# A nanobody against an ABM domain-containing protein

The target was an ABM domain-containing protein from Didymodactylos carnosus.

Target sequence: MNSVVLPLVVDVYAKPDKIEHVKQVLFDLIEPARKSEGCMKYRLYENVVDAAHFTIVTQWASEDAYEDHLQSDCVKKATELLKDDFSKPADVKKYKHVHLDRGSNKKTKNSSTFCIIL

The binder was a nanobody (VHH), starting from this sequence: QVQLVESGGGLVQAGGSLRLSCAASGFDFSDDPMAWYRQAPGKEREWVAAISAYGDQTRYADSVKGRFTISRDNAKNTVYLQMNSLKPEDTAVYYCNVDLFDEYFELSDYWGQGTQVTVSA

This is the structural model for those sequences.
């Protein structure tokens, strides 16, 4: 309950023949989503290897703000416009901050120092 | 590389005002929400205020609502905290904060070294 920003990453997979339509609908969703109460960040990316793969990186003031966004007119409109256009279900990932130490003289580490090499 | 540098702290009498600044570098400042936290001696760090990446949404802890205002200037890569009607209970080290996703979508949080605010009765 102490985080004021809820990070969420949404991955969306367009059918091959629907890529431009999905891209346009997602692009048009950006401005209304950013105006949603509690939207702290909302940014659309297209994967450089798979043009059908889009990622939306978001941060919300709370889970309730995200849930209200999902019930908003702009999301309902986008959902209707895209209802048969995905090759598989959208994937929503929730994150929380990882802290090394609580209530002490802590220094927050850059996670890239310990990243997994693949 | 990512750096957050707070300034503007000091000693002020109760009822007074201070404006804190946080200069940010090493990332694309306009893409990310920013926050202020504070930590009083012997207490856990607590959230104070947050501002959306776009500057149009702000949030405040109940203890500071109506007295503090967060703002940002994306051209100067700076976030501000205007603190009015200060109380002795506001005495703390104030920290600027950002959470960043890297190119692999790994989340890391970053903090400044803090600036001391002391409010005398």
């Amino acid at each position: 309950m102490n985080s004021v920003v809820l990070p969420l990453v949404v991955d969306v997979y367009a059918k091959p023949d629907k890529i431009e339509h999905v891209k346009q609908v997602l692009f048009d969703l950006i401005e209304p989503a950013r105006k949603s109460e509690g939207c702290m960040k909302y940014r659309l990316y297209e994967n450089v290897v798979d043009a059908a793969h889009f990622t939306i990186v978001t941060q919300w003031a709370s889970e309730d703000a995200y849930e209200d966004h999902l019930q908003s007119d702009c999301v309902k409109k986008a959902t209707e416009l895209l209802k048969d256009d995905f090759s598989k279900p959208a994937d929503v990932k929730k994150y929380k901050h990882v802290h090394l130490d609580r209530g002490s003289n802590k220094k927050t580490k850059n996670s890239s120092t310990f990243c997994i090499i693949l | 590389q990512v750096q957050l540098v707070e300034s503007g702290g000091g000693l002020v009498q109760a009822g007074g005002s201070l404006r804190l600044s946080c200069a940010a570098s090493g990332f694309d400042f306009s893409d990310d929400p920013m926050a202020w936290y504070r930590q009083a001696p012997g207490k856990e760090r607590e959230w104070v205020a947050a501002i959306s990446a776009y500057g149009d949404q702000t949030r405040y802890a109940d203890s500071v609502k109506g007295r503090f205002t967060i703002s940002r200037d994306n051209a100067k890569n700076t976030v501000y905290l205007q603190m009015n009607s200060l109380k002795p209970e506001d005495t703390a080290v104030y920290y600027c904060n950002v959470d960043l996703f890297d190119e692999y979508f790994e989340l890391s949080d970053y903090w400044g070294q803090g600036t001391q605010v002391t409010v005398s009765a």

Residues are numbered sequentially along each chain, not by an antibody scheme. The site on the target combined strand residues, including Pro7, Val9, Met40 to Arg43, Val57 and Gln59, with helical Arg34 and Lys35 and nearby loops. The nanobody approached it mainly through its binding loops, CDR1, CDR2 and CDR3.

All structures and outcomes described here were predicted by a model and remain unverified by measurement. Each candidate was made from the best design up to that point, called the working design.

## The flank beside target Ala61

For the Asp32Ser/Arg59Gly variant, the predicted strength of binding shrank. Binder Asp32 in CDR1 had formed a salt bridge with target Lys41, and binder Arg59 in CDR2 had rested against target Ala61. Neither replacement held a steady contact. The pose shifted, and new salt bridges, from binder Asp28 to target Arg43 and binder Asp31 to target Lys41, apparently did not compensate. The starting sequence remained the working design.

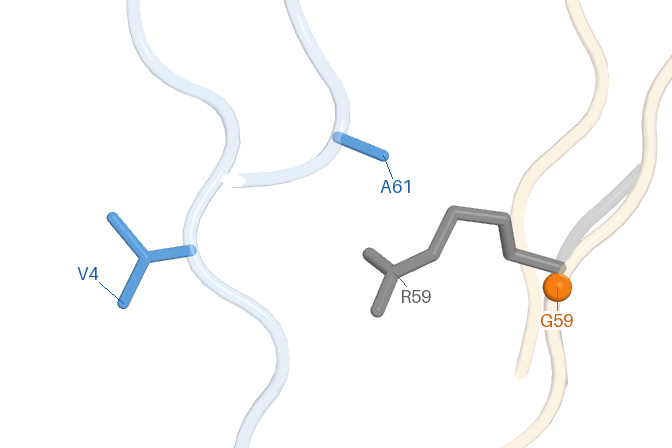
Binder Arg59Gly near target Val4 and Ala61, with the old side chain gray, the new one orange and target residues blue. These views use one predicted model apiece and draw its polar contacts as dashes; some don't hold up in repeat predictions, and the text doesn't count them.

In complex with the target, the Asp56Pro/Arg59Gly variant showed a large drop in predicted affinity. Binder Asp56 had only grazed target Arg34 and Lys35, while Arg59 had met target Ala61. The model could not place this candidate reliably, and it was dropped. Proline restricts a backbone and glycine loosens it, so together they may have disturbed CDR2.

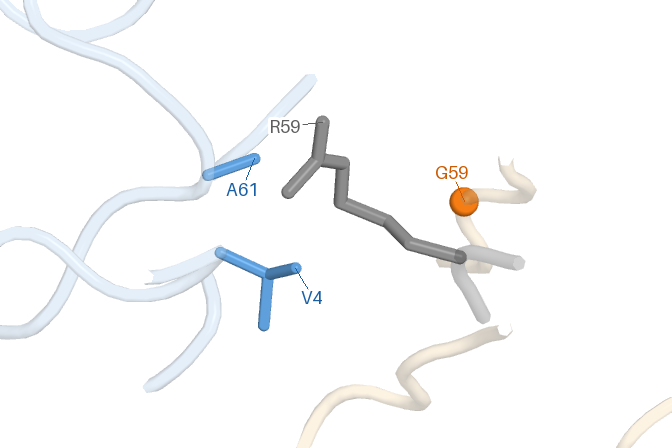
Binder Arg59Gly beside target Val4 and Ala61.

## The strands and target His97

Carrying Asp99Gln/Asp109Glu in CDR3, the binder formed a predicted interaction that roughly matched that of the working design. Binder Asp99 had lain against target His97 and hydrogen-bonded to it, whereas Gln99 bonded to target Gln59. The longer Glu109 took over the contacts with target His97, and binder Phe101 reached target Tyr95. This looked like an exchange of roles, and the pair was not kept.

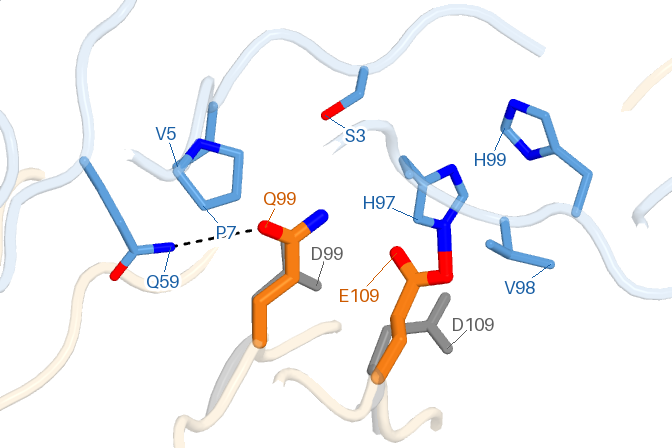
Binder Asp99Gln and Asp109Glu among target residues including Gln59 and His97.

For the Pro33Val/Tyr54Glu variant, modelled binding weakened. Binder Pro33 in CDR1 had nestled against target Met40, Lys41 and Gln59. Binder Tyr54 in CDR2 had lain along target Arg34 and Lys41, hydrogen-bonding to Arg34 and the Tyr42 backbone. No dependable pose emerged, and the candidate was set aside. Glutamate might seem suited to these basic neighbours, but losing either ring may have mattered more.

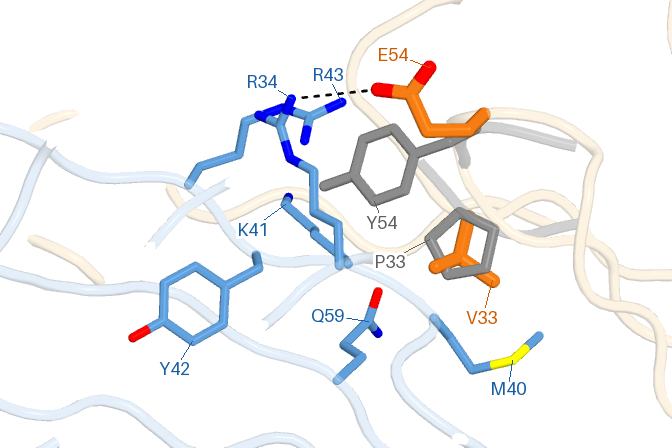
Binder Pro33Val and Tyr54Glu with target Arg34, Met40, Lys41, Tyr42 and Gln59.

For the bound nanobody, Arg59Pro/Phe101Tyr was predicted to be an affinity-enhancing change. Binder position 59 traded target Ala61 for Met40. In CDR3, Tyr101 kept phenylalanine's contacts with target Pro7, Val9 and Val57, added Lys41 and Gln59, and hydrogen-bonded to the target Thr58 backbone. Binder Asp31 also gained a backbone hydrogen bond with target Lys41. The added hydroxyl plausibly anchored a ring that already fitted, though neither substitution was tested alone. Both entered the working design.

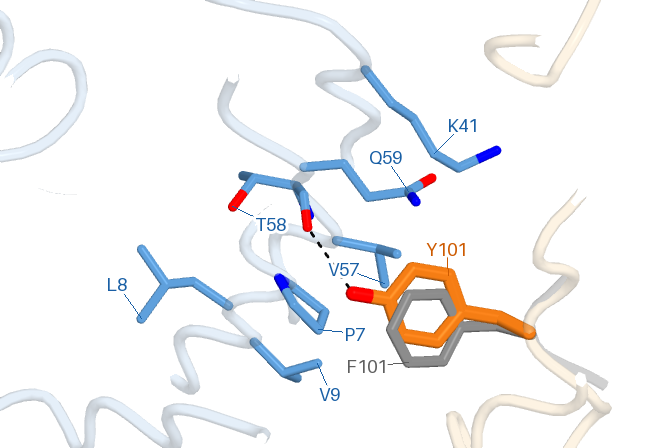
Binder Phe101Tyr against target Pro7, Val9, Lys41, Val57, Thr58 and Gln59.

## Around target Met40

Carrying Pro33Asp/Ser52Thr, the binder was predicted to interact far more weakly than the working design. Binder Pro33 and Ser52 had both touched target Met40, and the candidate, which had no trustworthy pose, was discarded. A charge beside methionine's nonpolar side chain could have been costly, as could crowding by threonine's extra methyl group.

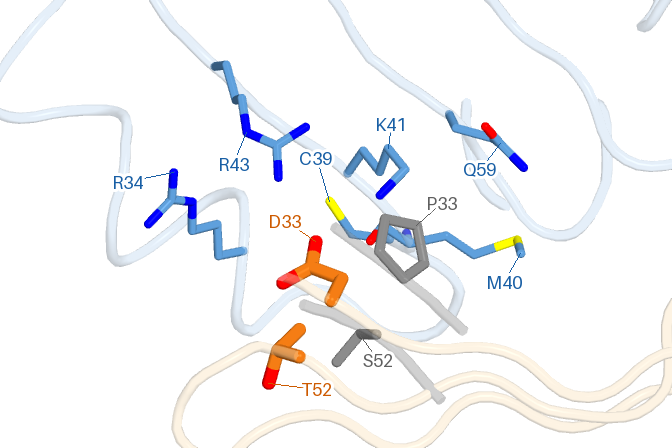
Binder Pro33Asp and Ser52Thr around target Met40, Lys41 and Gln59.

For the Ile51Phe/Gln57Tyr variant, the computed strength of binding fell sharply. In CDR2, Ile51 had scarcely reached target Met40, but Gln57 had hydrogen-bonded to the backbone of target Ser36 and Gly38 and leaned on Glu37. The model found no convincing placement, and the pair was rejected. Tyrosine may have failed to replace the amide's bonds, or either aromatic ring may have been too bulky.

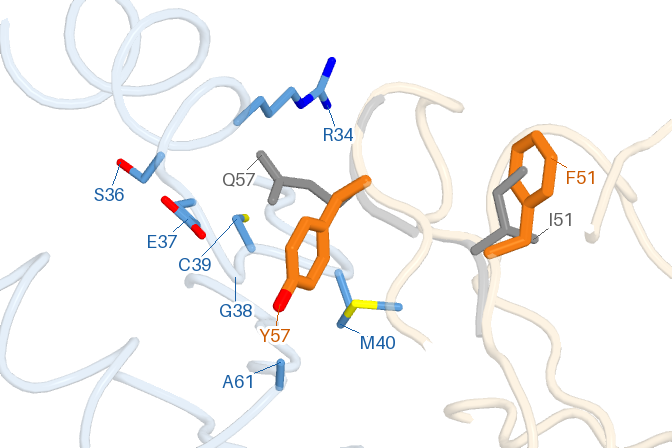
Binder Ile51Phe and Gln57Tyr near target Ser36, Glu37, Gly38 and Met40.

In the modelled complex, Pro33Gln/Ser108Gln was a strongly affinity-reducing change. Binder Gln33 still touched target Met40 and Gln59, but exchanged Lys41 for Val5. Position 108 in CDR3 had no lasting contact before or after. That made the loss of the compact, rigid proline the likelier cause, without proving it. Neither substitution was retained.

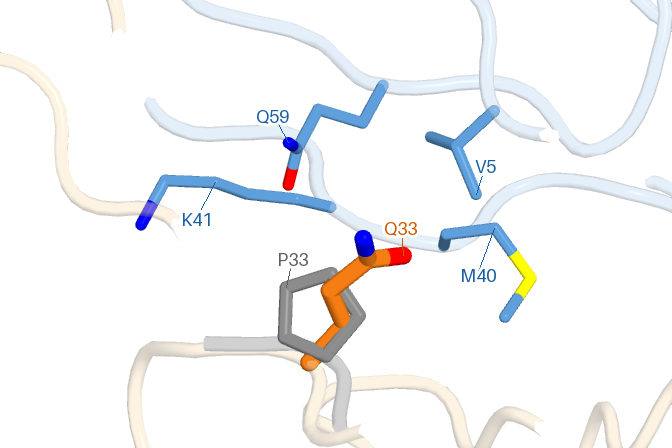
Binder Pro33Gln with target Val5, Met40, Lys41 and Gln59.

Carrying Ala53Gly/Tyr110Trp, the binder formed a much weaker predicted interaction than the working design, which therefore stood. Gly53 in CDR2 preserved alanine's backbone-to-backbone hydrogen bond with target Met40, and neither aromatic residue at binder position 110 engaged the target steadily. The contacts did not explain this loss.

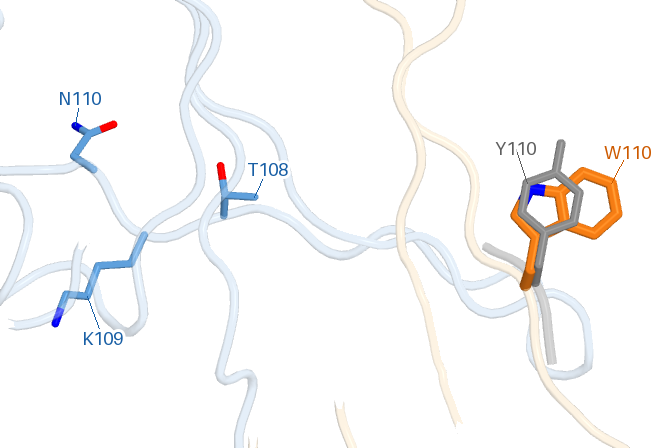
Binder Tyr110Trp with target Thr108, Lys109 and Asn110.

For the Pro33Ala variant, predicted binding strength declined. Binder Ala33 retained target Met40 but no longer reached Lys41 or Gln59. This lone substitution isolated the value of proline, whose ring probably supplied both packing surface and a restrained CDR1 backbone. Proline stayed.

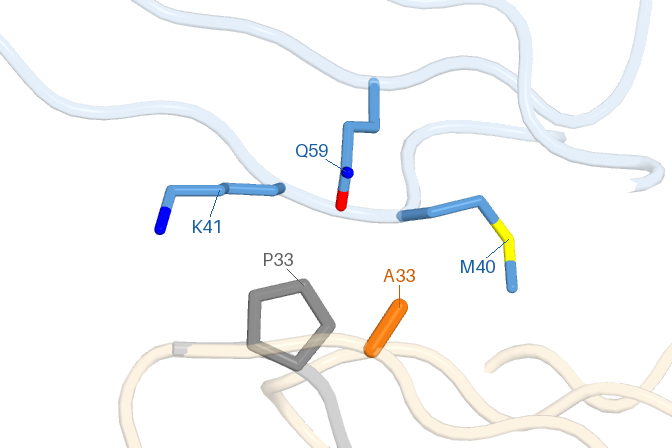
Binder Pro33Ala beside target Met40, Lys41 and Gln59.

## Target Lys41 and the nonpolar strand surface

For the binder on its target, Asp32Asn/Leu107Ile was computed to enhance affinity. Binder Asn32 replaced the salt bridge to target Lys41 with a hydrogen bond, suggesting that a neutral polar group sufficed there. Ile107 in CDR3 lay against target Pro7, as leucine had, and binder framework Arg45 gained contact with target Met1. These modest changes did not reveal which substitution helped. Both joined the working design.

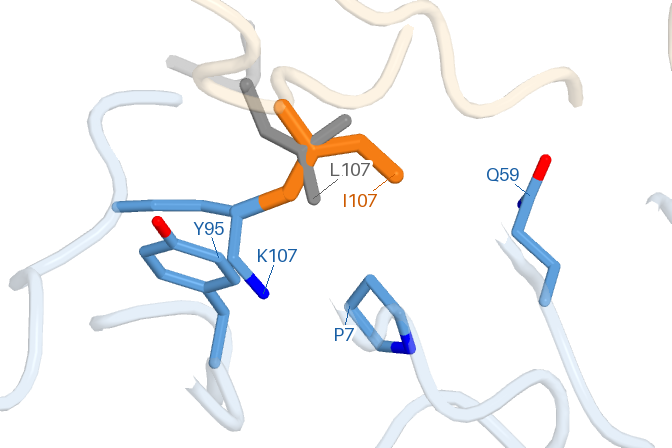
Binder Leu107Ile near target Pro7, Gln59 and Tyr95.

Carrying Tyr101His/Tyr104Phe, the binder was expected to hold the target far more weakly than the working design did. Binder Tyr101 had hydrogen-bonded to the backbone of target Leu8 and Thr58 and touched Val9, Lys41, Val57 and Gln59; histidine kept only Val57. Binder Asp31 lost its backbone bond with target Lys41, and binder Arg45 left target Met1. Since binder position 104 made no steady contact either way, the smaller ring at 101 was the likelier cause. The pair was dropped.

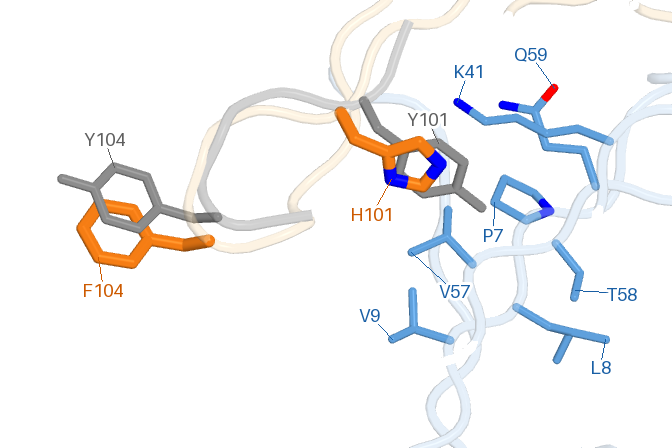
Binder Tyr101His and Tyr104Phe with target Leu8, Val9, Lys41, Val57, Thr58 and Gln59.

## The helix edge

For the Tyr54Ile/Asp109Thr variant, the modelled strength of binding shrank. Binder Ile54 kept none of tyrosine's contacts with target Arg34, Lys41 and Tyr42, presumably lacking the reach and the hydroxyl. Binder Thr109 only brushed target His97, against which aspartate had packed. Either loss could have outweighed a new contact between binder Gln57 and target Gly38, and the working design was unchanged.

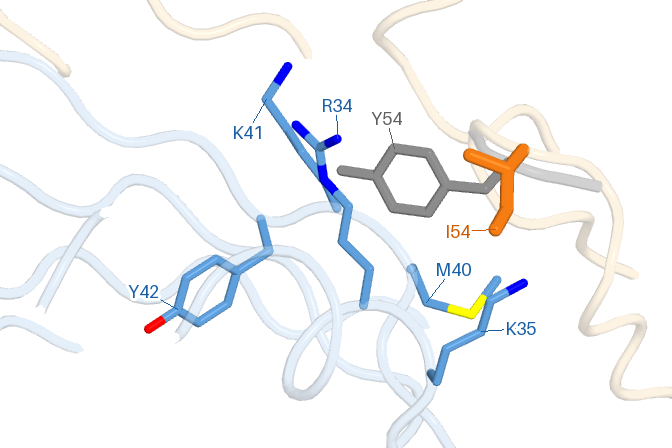
Binder Tyr54Ile near target Arg34, Lys41 and Tyr42.

Within the complex, Gly55Ile was predicted to be roughly affinity-neutral. Neither glycine nor isoleucine at this CDR2 position made a persistent target contact. The loop seemed to tolerate the extra bulk without profiting from it, and the substitution was not adopted.

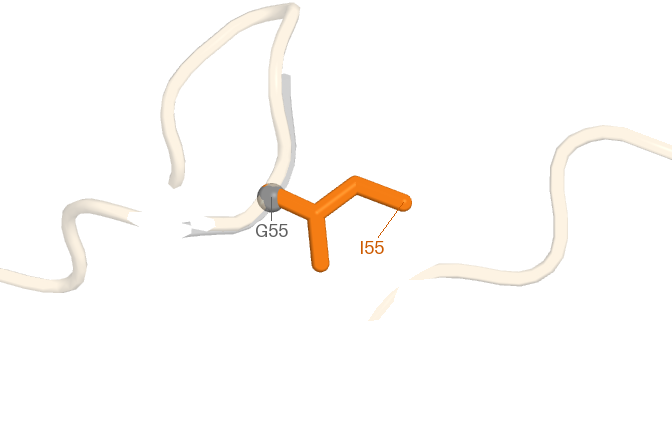
Binder Gly55Ile, with no target residue close enough to be drawn.

## The strand from target Met40 to Arg43

Carrying Asp31Ser/Pro33Arg, the binder had a far weaker computed interaction than the working design. Binder Asp31 had formed salt bridges with target Lys41 and Arg43, next to where Pro33 met target Met40. The candidate could not be positioned with confidence and was rejected. Removing an acid and adding a long cation probably suited this basic patch poorly, besides sacrificing the proline.

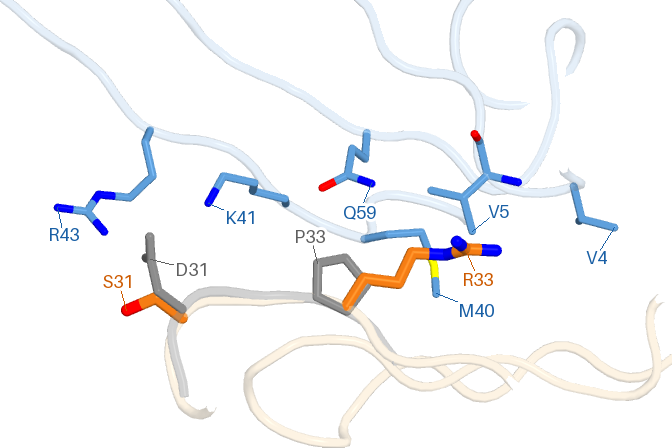
Binder Asp31Ser and Pro33Arg, laid onto the earlier design's pose, near target Met40, Lys41, Arg43 and Gln59.

For the Ala50Ile variant, the predicted strength of binding grew. Ala50 in CDR2 had only skimmed target Val5 and Met40, whereas isoleucine settled against Met40. Binder Asp31 also gained packing with target Arg43. The benefit belonged to this single substitution, most likely because the larger nonpolar side chain filled space beside the methionine. It became part of the working design.

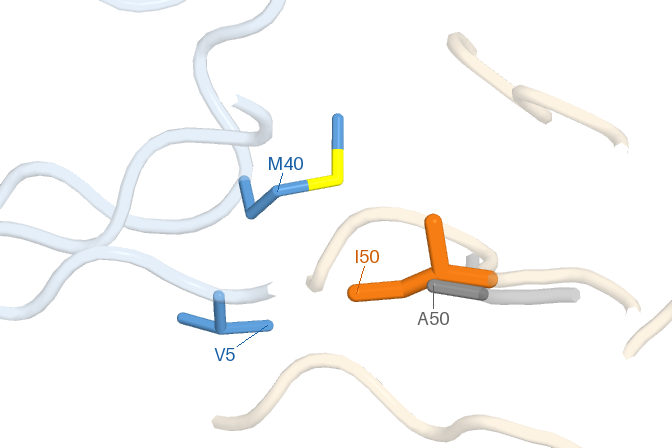
Binder Ala50Ile beside target Val5 and Met40.

For the binder in the complex, Asp31Gly/Ile107Met was modelled as a severely affinity-reducing change. Binder Gly31 kept the backbone hydrogen bond with target Lys41 but lost the salt bridges to Lys41 and Arg43. Binder Met107 touched target Pro7, Gln59 and His97, just as isoleucine had, and binder Asp99 gained contact with His97. The missing carboxylate was the more evident explanation, although methionine's flexibility might have contributed. Neither was kept.

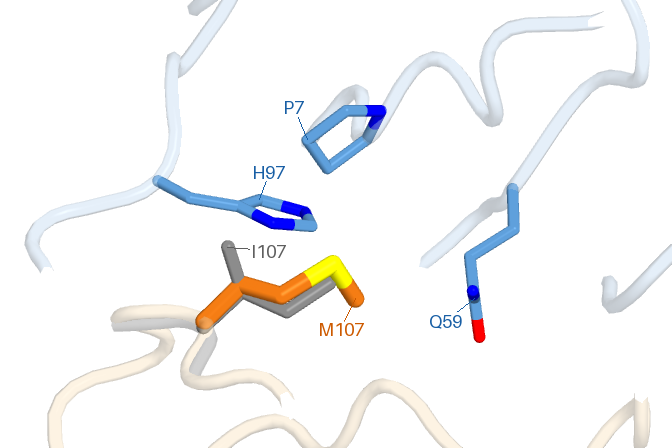
Binder Ile107Met with target Pro7, Gln59 and His97, the old binder laid onto the new pose.

## The helix and its adjoining loop

Carrying Tyr54Phe/Ile107Pro, the binder was predicted to bind much more weakly than the working design. Phenylalanine removed the hydroxyl from binder Tyr54, which had hydrogen-bonded to target Arg34 and the Tyr42 backbone. Proline may have distorted CDR3 where Ile107 had met target Pro7, Gln59 and His97. The discarded candidate had no reliable pose, and these possible causes could not be separated.

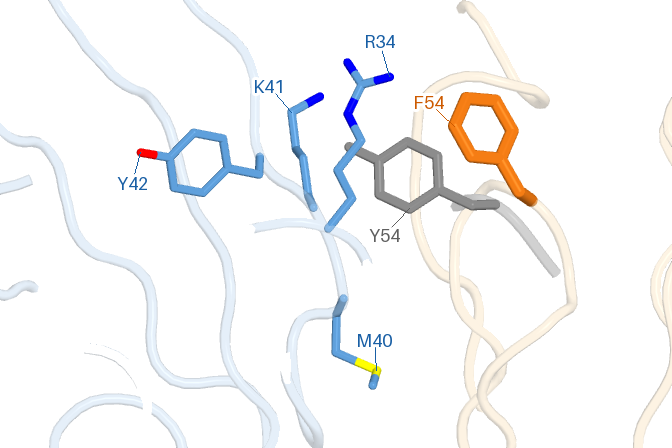
Binder Tyr54Phe, laid onto the earlier design's pose, with target Arg34, Met40, Lys41 and Tyr42.

For the Gly55Ile/Pro59Arg variant, computed binding strengthened. Binder Ile55 now rested on target Lys35, and the restored Arg59 exchanged proline's contact with target Met40 for a salt bridge to Glu37 and packing against Ala61. Binder Tyr54 gained packing with target Tyr42 but lost its hydrogen bond to Arg34, and binder Pro33 lost contact with target Lys41. Gly55Ile alone had been neutral in an earlier background, so the gain may have come from arginine or from the combination. Both were carried forward.

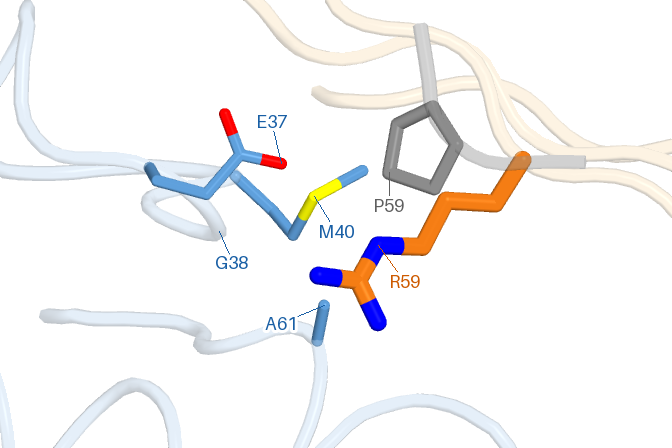
Binder Pro59Arg near target Glu37, Gly38, Met40 and Ala61.

## The whole interface

That candidate was the best overall, with a confidently modelled interface and far stronger predicted binding than the start. It carried Asp32Asn/Ala50Ile/Gly55Ile/Phe101Tyr/Leu107Ile, with position 59 back at its original arginine.

Final sequence: QVQLVESGGGLVQAGGSLRLSCAASGFDFSDNPMAWYRQAPGKEREWVAIISAYIDQTRYADSVKGRFTISRDNAKNTVYLQMNSLKPEDTAVYYCNVDLYDEYFEISDYWGQGTQVTVSA

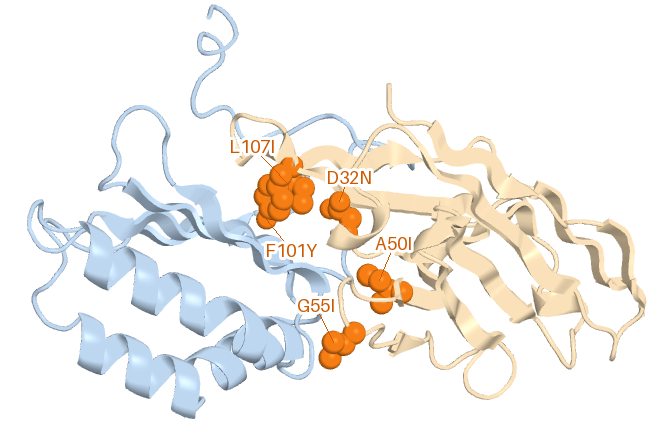
The whole final complex, target pale blue and binder pale orange, with side chains that differ from the start as orange spheres.

The predictions favored a binder that surrounded target Met40 with Pro33, Ile50 and Ser52, while Ala53 hydrogen-bonded to its backbone. Single substitutions gave the clearest support to proline at 33 and isoleucine at 50. Facing target Lys41 and Arg43, the model preferred an acid at binder position 31, while a neutral amide served at 32.

On the strand surface around target Pro7, Val9 and Val57, the favored binder offered tyrosine at 101, combining packing with hydrogen bonds to the target backbone, alongside nonpolar Phe105 and Ile107. Toward the helix and loop, it offered tyrosine at 54, glutamine at 57, and isoleucine at 55 together with arginine at 59, the latter opposite target Glu37.

The predictions disfavored every candidate that replaced binder Asp31, Pro33, Tyr54 or Gln57, put histidine at 101, or introduced glycine at 53 or 59 or proline at 56 or 107. Most of those warnings came from paired substitutions, so they applied more firmly to the combinations than to any one residue.